# Substitutions in a minibinder against glycine cleavage system H protein

The target is a bacterial glycine cleavage system H protein.

Target sequence: MPELDSYRFTRTHEWVCPQGQGEALVGISDHAQSQLGDVIFLELPTVGAHLKAGDRLGAIESVKAASDLYSPASGEVAEVNPALTATPELVNQDPYQTGWLFRLKLEGDLPAGLMDAAAYDSYAQSDPH

Starting minibinder: MSPAERQRLEYLAAALPALRRFARRMGPEAQRIVRRLERRVEARGYGDVAFFKRELRAALREIRELQ

In silico complex, binder last:
């Protein structure tokens, strides 16, 4: 498991990780991918789309479940992970590193209400869904 | 086709082989659902991105109901 000190988490199981220069990566947690099972279809935002924190940005679908995705931060989509068209299983296999979903050019600071990794772990274990 | 539609089509096209592999493991009912999806999308044309998305999502819902 990678070091998650810079990661911040939403109650809907997305993470955001600042990358410097006002940018951040976005993905889903290990808890979320394990609940979903093997990813079949990804609906991700397009490059140039502007998202506000909390906006529905798309969806992830598996044969087991479907989940809407919500943006953990406000910003403009700078890149969508190019590996995921050929290798969507990276979301399952490596959710915090190579399985990132998209990159944001952040608009301001991250929302104050996001959880750090320890708080998120407690939250995810106490909330069965 | 717009860049957004092209991106969507790439994800939809990638979903089919993954879904075929899963259906082989689940059994004949799931396989029938996937074959119907493929026939319907082929008949309409893979470039009709909105139709392809609707049919893929419908097939996934049907497969989930088997479980």
């Amino acid at each position: 498991m990678p070091e998650l000190d810079s990661y911040r988490f939403t109650r809907t199981h997305e993470w955001v990780c600042p990358q410097g220069q006002g940018e951040a990566l976005v993905g889903i947690s290990d808890h979320a991918q394990s609940q979903l099972g093997d990813v079949i279809f990804l609906e991700l935002p397009t490059v140039g789309a502007h998202l506000k924190a909390g906006d529905r940005l798309g969806a992830i679908e598996s044969v087991k479940a479907a989940s809407d995705l919500y943006s953990p931060a406000s910003g403009e989509v700078a890149e969508v992970n190019p590996a995921l068209t050929a290798t969507p299983e990276l979301v399952n296999q490596d959710p915090y590193q190579t399985g990132w979903l998209f990159r944001l050019k952040l608009e301001g600071d991250l929302p104050a209400g996001l959880m750090d990794a320890a708080a998120y772990d407690s939250y995810a274990q106490s909330d069965p869904h | 086709m717009s860049p957004a539609e092209r991106q969507r089509l790439e994800y939809l096209a990638a979903a089919l082989p993954a879904l075929r592999r899963f259906a082989r493991r689940m059994g004949p009912e799931a396989q029938r659902i996937v074959r119907r999806l493929e026939r319907r999308v082929e008949a309409r044309g893979y470039g009709d991105v909105a139709f392809f998305k609707r049919e893929l999502r419908a097939a996934l819902r049907e497969i989930r109901e088997l479980q």

All structures and outcomes here are computed predictions, and none has been checked by experiment.

## 1. Arg57→Lys and Arg64→Phe

Both substitutions lie in helix 3 of the starting binder, the initial reference. Each arginine forms a salt bridge with target Glu61, and Arg64 also hydrogen-bonds to the backbone of target Ser62 and Ala65.

The calculation strongly disfavors the pair. It yields no reliable bound structure, so the new contacts are unknown. Phenylalanine cannot replace arginine's polar interactions, but either substitution could be responsible.

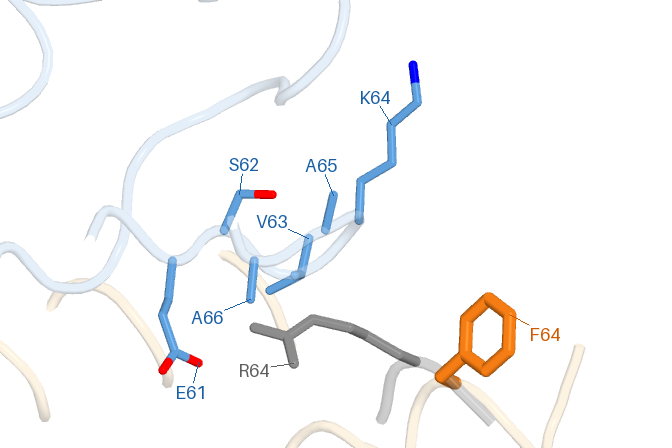
Arg64→Phe laid onto the earlier pose, with the old side chain gray, the new one orange and target Glu61 through Ala66 blue. Dashes in these pictures mark polar contacts in a single prediction; a bond that most other predictions lack is treated as absent in the text.

## 2. Ala15→Leu and Leu56→Ile

Binder Ala15, in helix 1, rests against target Ile40, while Leu56, in helix 3, meets target Phe41.

A large predicted loss follows, and the binder cannot be placed with confidence. Both positions stay hydrophobic, which suggests a problem of shape, from added bulk at 15, shifted branching at 56 or both.

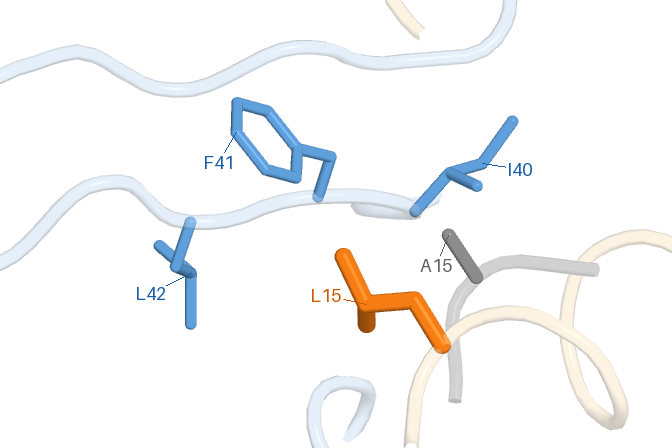
Ala15→Leu beside target Ile40, Phe41 and Leu42.

## 3. Tyr11→Gln

Tyr11, in binder helix 1, lies across target Phe41, Leu42, Leu44, Leu84 and Thr85.

Predicted binding is stronger, and this design becomes the reference. Gln11 only grazes target residues 41 to 44, but binder Arg8 gains a hydrogen bond to the backbone of target Leu44. A slimmer, polar side chain may let the helix settle better along this strand.

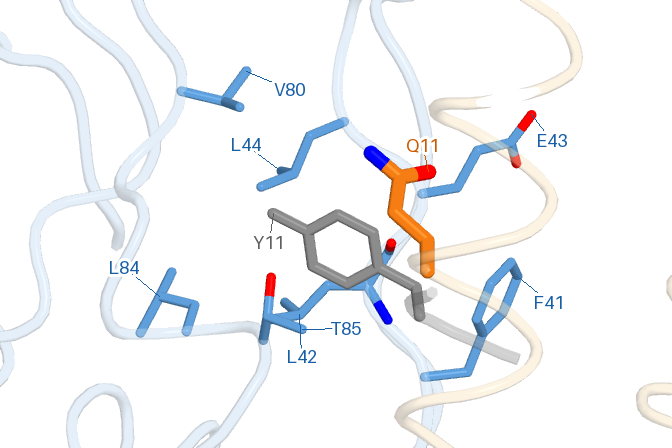
Tyr11→Gln with target Phe41 through Leu44, Val80, Leu84 and Thr85.

## 4. Ala4→Ser and Ala15→Lys

In helix 1 of the reference, Ala4 touches target Thr46, and Ala15 sits against target Ile40 and Phe41.

Predicted binding is much weaker, with no dependable model of the complex. A long, charged lysine facing two hydrophobic side chains is the likelier cause, although the serine is not tested separately.

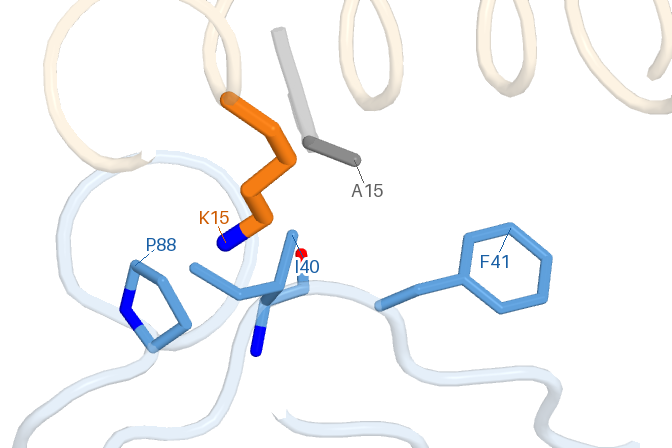
Ala15→Lys near target Ile40, Phe41 and Pro88.

## 5. Ala15→Gly

This substitution removes the methyl group through which binder Ala15 meets target Ile40 and Phe41.

The result is a predicted loss. Gly15 keeps only a faint contact with Ile40, and binder Ala14 parts from target Thr85. The methyl probably fills a small hydrophobic space, and glycine may also make the helix less stable.

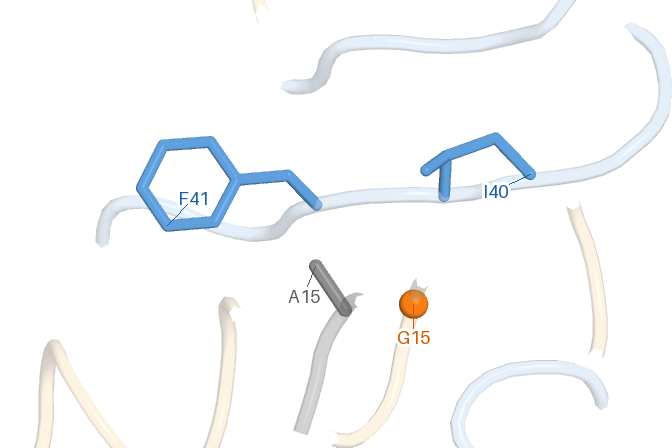
Ala15→Gly opposite target Ile40 and Phe41.

## 6. Gln11→Val

Binder Gln11 makes only light contact with the target stretch from Phe41 to Leu44.

Valine here is heavily disfavored by the calculation. It presses against target Phe41, while binder Gln7 loses its hydrogen bond to the target Pro45 backbone and binder Arg8 loses its salt bridge to target Glu43. A side chain that branches close to the backbone may fit poorly here and shift the start of helix 1.

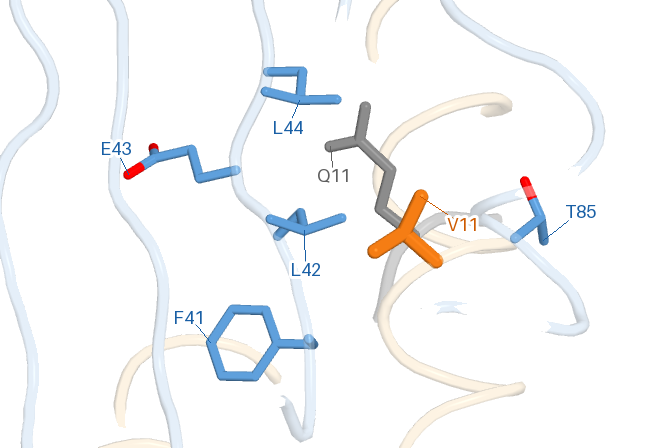
Gln11→Val with target Phe41 through Leu44 and Thr85.

## 7. Gln11→Asp and Arg57→Asp

Binder Gln11 skims the target around Glu43. Binder Arg57 forms salt bridges with target Glu43 and Glu61, while lying near the positive charge of target Arg56.

Together the substitutions bring a large predicted loss, and no credible binding arrangement emerges. Both put negative charge near target glutamates, so repulsion is plausible, though their shares cannot be separated.

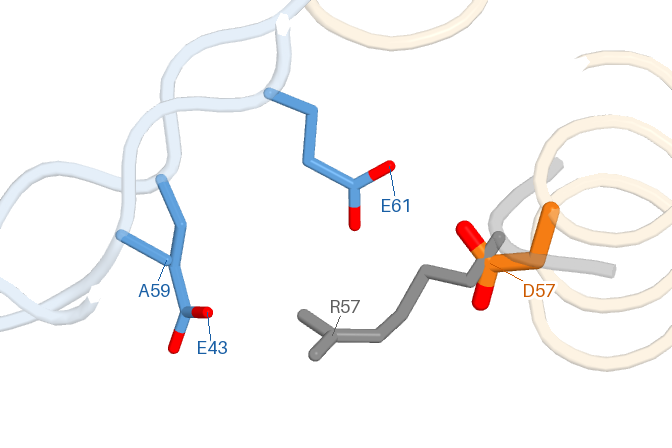
Arg57→Asp near target Glu43, Ala59 and Glu61.

## 8. Arg8→Lys and Ala15→Gly

Binder Arg8, in helix 1, pairs with target Glu43 and hydrogen-bonds to the target Leu44 backbone. Binder Ala15 contacts target Ile40 and Phe41.

This design is predicted to bind far more weakly. Lys8 scarcely reaches Glu43, and Gly15 scarcely reaches Ile40. Glycine alone costs less in design 5, so lysine probably adds to the loss, perhaps because it lacks arginine's reach and hydrogen-bonding geometry.

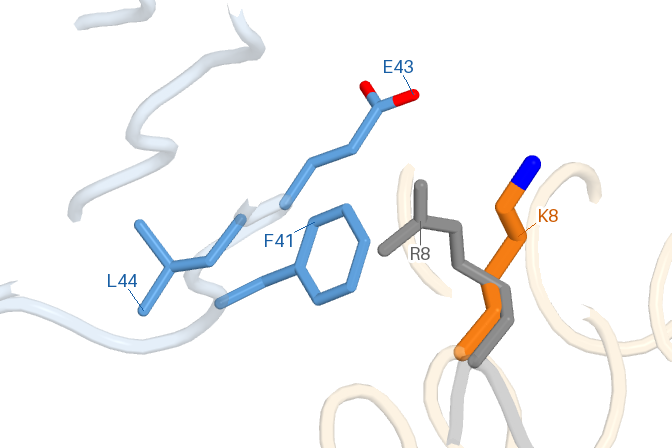
Arg8→Lys beside target Phe41, Glu43 and Leu44.

## 9. Phe22→Leu and Arg64→Met

Phe22, in binder helix 1, covers target Asp38, Ile40 and Val63. Binder Arg64 pairs with target Glu61 and runs along target residues 62 to 65.

The predicted loss is large. Both new side chains contact only target Val63, and binder Arg8 lets go of target Glu43 and Leu44. Losing the broad aromatic surface may matter, but the Phe22 substitution is not isolated.

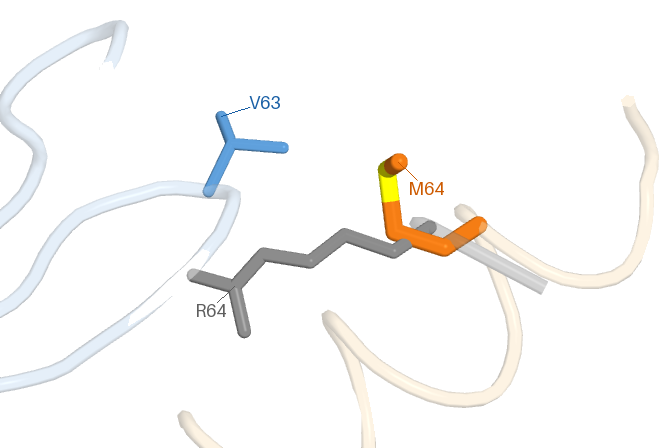
Arg64→Met near target Val63, with the old binder laid onto the new pose.

## 10. Arg64→Ile

Here only binder Arg64 changes, the residue that bridges to target Glu61 and bonds to the backbone of target Ser62 and Ala65.

Predicted binding is about the same, and the reference stays. Ile64 just brushes target Val63, and binder Arg8 loses its salt bridge. However, binder Val49 and Phe52 now meet target Phe41, and binder Gln11 meets target Leu44. This new packing may offset the lost polar contacts, so neither salt bridge appears indispensable.

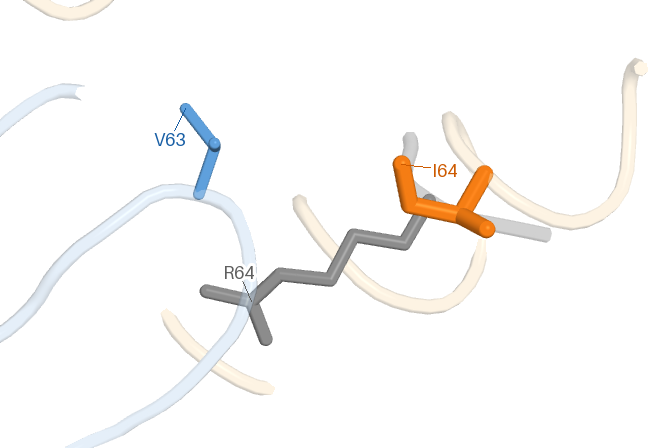
Arg64→Ile near target Val63, with the old binder superimposed on the new pose.

## 11. Gln11→Met

Binder Gln11, which lightly touches target residues 41 to 44, gives way to a nonpolar side chain of similar length.

The calculation disfavors the change. Met11 lies against target Phe41, Leu42, Leu84 and Thr85, much as tyrosine does, while binder Gln7 and Arg8 lose the same polar contacts as in design 6. Tyrosine, valine and methionine all trail glutamine, suggesting that hydrophobic packing here compromises the fit of neighboring residues.

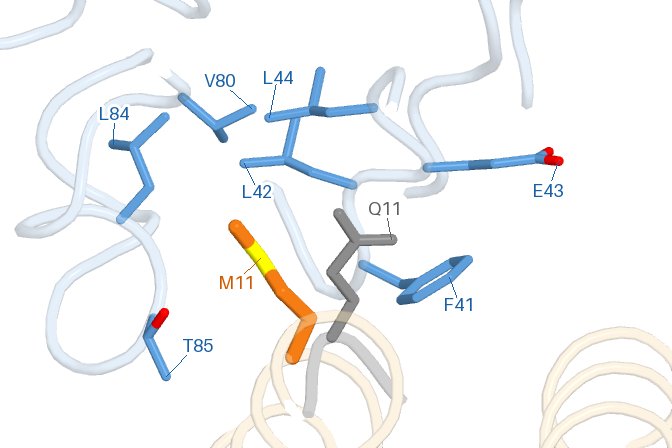
Gln11→Met with target Phe41 through Leu44, Val80, Leu84 and Thr85.

## 12. Ala15→Leu

Binder Ala15, facing target Ile40 and Phe41, becomes leucine, this time with binder Leu56 unchanged.

Predicted binding is far weaker, and the placement of the binder is uncertain. Leucine alone is thus enough to produce a loss like that in design 2. With glycine also disfavored, the space appears to suit a methyl group and little more.

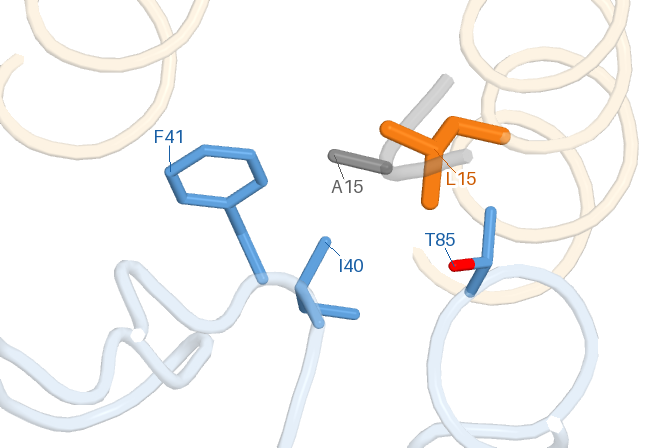
Ala15→Leu near target Ile40, Phe41 and Thr85.

## 13. Glu42→Lys

Glu42 sits in binder helix 2 and has no consistent contact with the target.

The charge reversal leaves predicted binding essentially unchanged and is not carried forward. Lys42 finds no lasting partner either, probably because the position lies outside the interface.

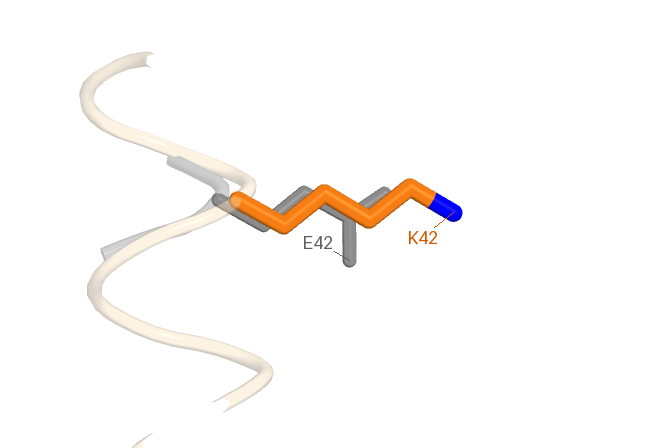
Glu42→Lys, with no target residue close enough to draw.

## 14. Ala4→Tyr and Lys53→Asn

Binder Ala4 touches target Thr46, and Lys53, in binder helix 3, forms a salt bridge with target Glu43.

The pair gives a predicted loss. Tyr4 still rests on Thr46, whereas Asn53 loses the salt bridge and only skirts target Phe41. Removing a positive charge beside Glu43 is a reasonable explanation, but the bulky tyrosine could contribute.

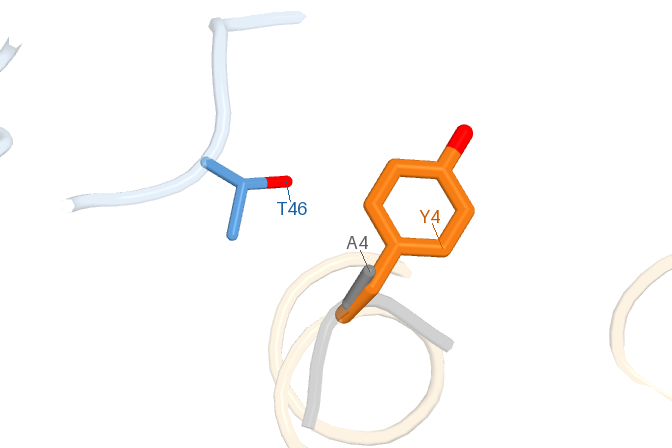
Ala4→Tyr beside target Thr46.

## 15. Ala18→Val and Arg57→Val

Ala18, in binder helix 1, is in marginal contact with target Val39 and Ile40. Binder Arg57 bridges to target Glu43 and Glu61, close to target Arg56.

The calculation favors this design, which becomes the reference. Val18 nestles against target Ile40 and Pro88, while Val57 makes only glancing contact with Glu61. The predicted gain could reflect fuller hydrophobic packing at 18, relief of charge repulsion at 57 or both.

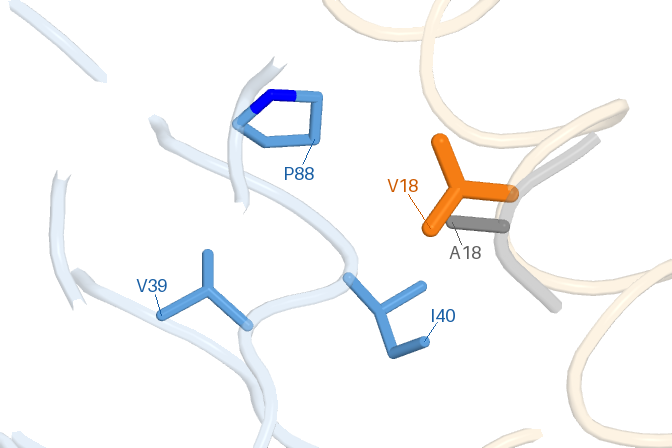
Ala18→Val with target Val39, Ile40 and Pro88.

## 16. Val57→Arg

Binder Val57, just within reach of target Glu61, reverts to arginine while Val18 is kept.

Predicted binding weakens, so valine stays. Arg57 regains its salt bridge to Glu61 but again lies near target Arg56, and that repulsion may outweigh the attraction. Val57 therefore contributes in this background, while the separate value of Val18 remains unsettled.

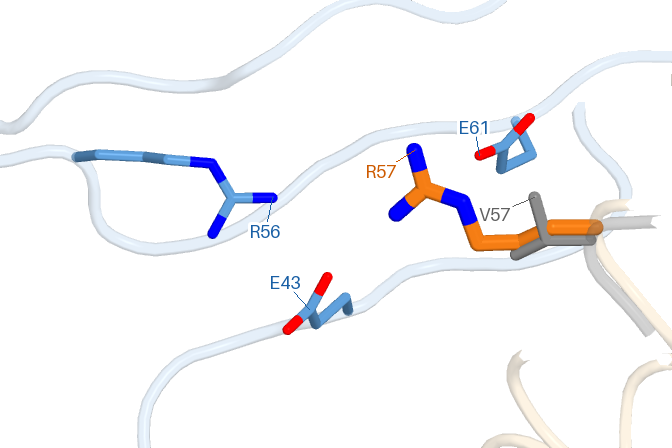
Val57→Arg near target Glu43, Arg56 and Glu61.

## What the target wants from a binder

Design 15 is the best overall, carrying Tyr11→Gln, Ala18→Val and Arg57→Val. Its predicted binding is much stronger than that of the starting binder, and its interface is modelled with confidence.

Final sequence: MSPAERQRLEQLAAALPVLRRFARRMGPEAQRIVRRLERRVEARGYGDVAFFKRELVAALREIRELQ

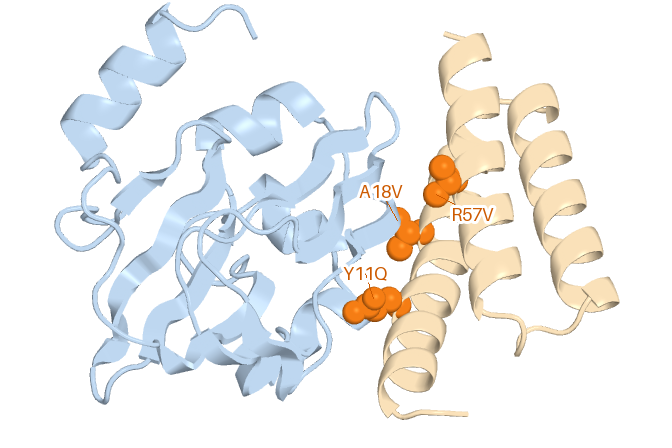
The final complex, with the target pale blue, the binder pale orange and the substituted Gln11, Val18 and Val57 side chains as orange spheres.

The predictions favor a closely fitted hydrophobic surface over target Ile40 and Phe41. Binder Leu12, Ala15, Val18, Leu19 and Phe22 supply it from helix 1, with Leu56 and Leu60 from helix 3. Alanine is the best residue tried at 15, and valine fits at 18. The case for the leucines and Phe22 rests mainly on modelled contacts, since none is changed alone.

Around this patch, the favored design makes polar contacts. Binder Gln7 and Arg8 hydrogen-bond to the backbone of the target loop from Leu44 to Val47, and binder Arg8 and Lys53 pair with target Glu43. Binder Arg64 and Gln67 bond to the target backbone around Val63, although isoleucine does about as well at 64. Light contact is preferred at 11, with glutamine, and at 57, where uncharged valine faces mixed target charges.

The predictions argue against glycine or bulky residues at 15, hydrophobic residues at 11 and arginine at 57. Less certainly, because the evidence comes from paired substitutions, they also discourage replacing binder Arg8 or Lys53 and placing acidic side chains near target Glu43 and Glu61.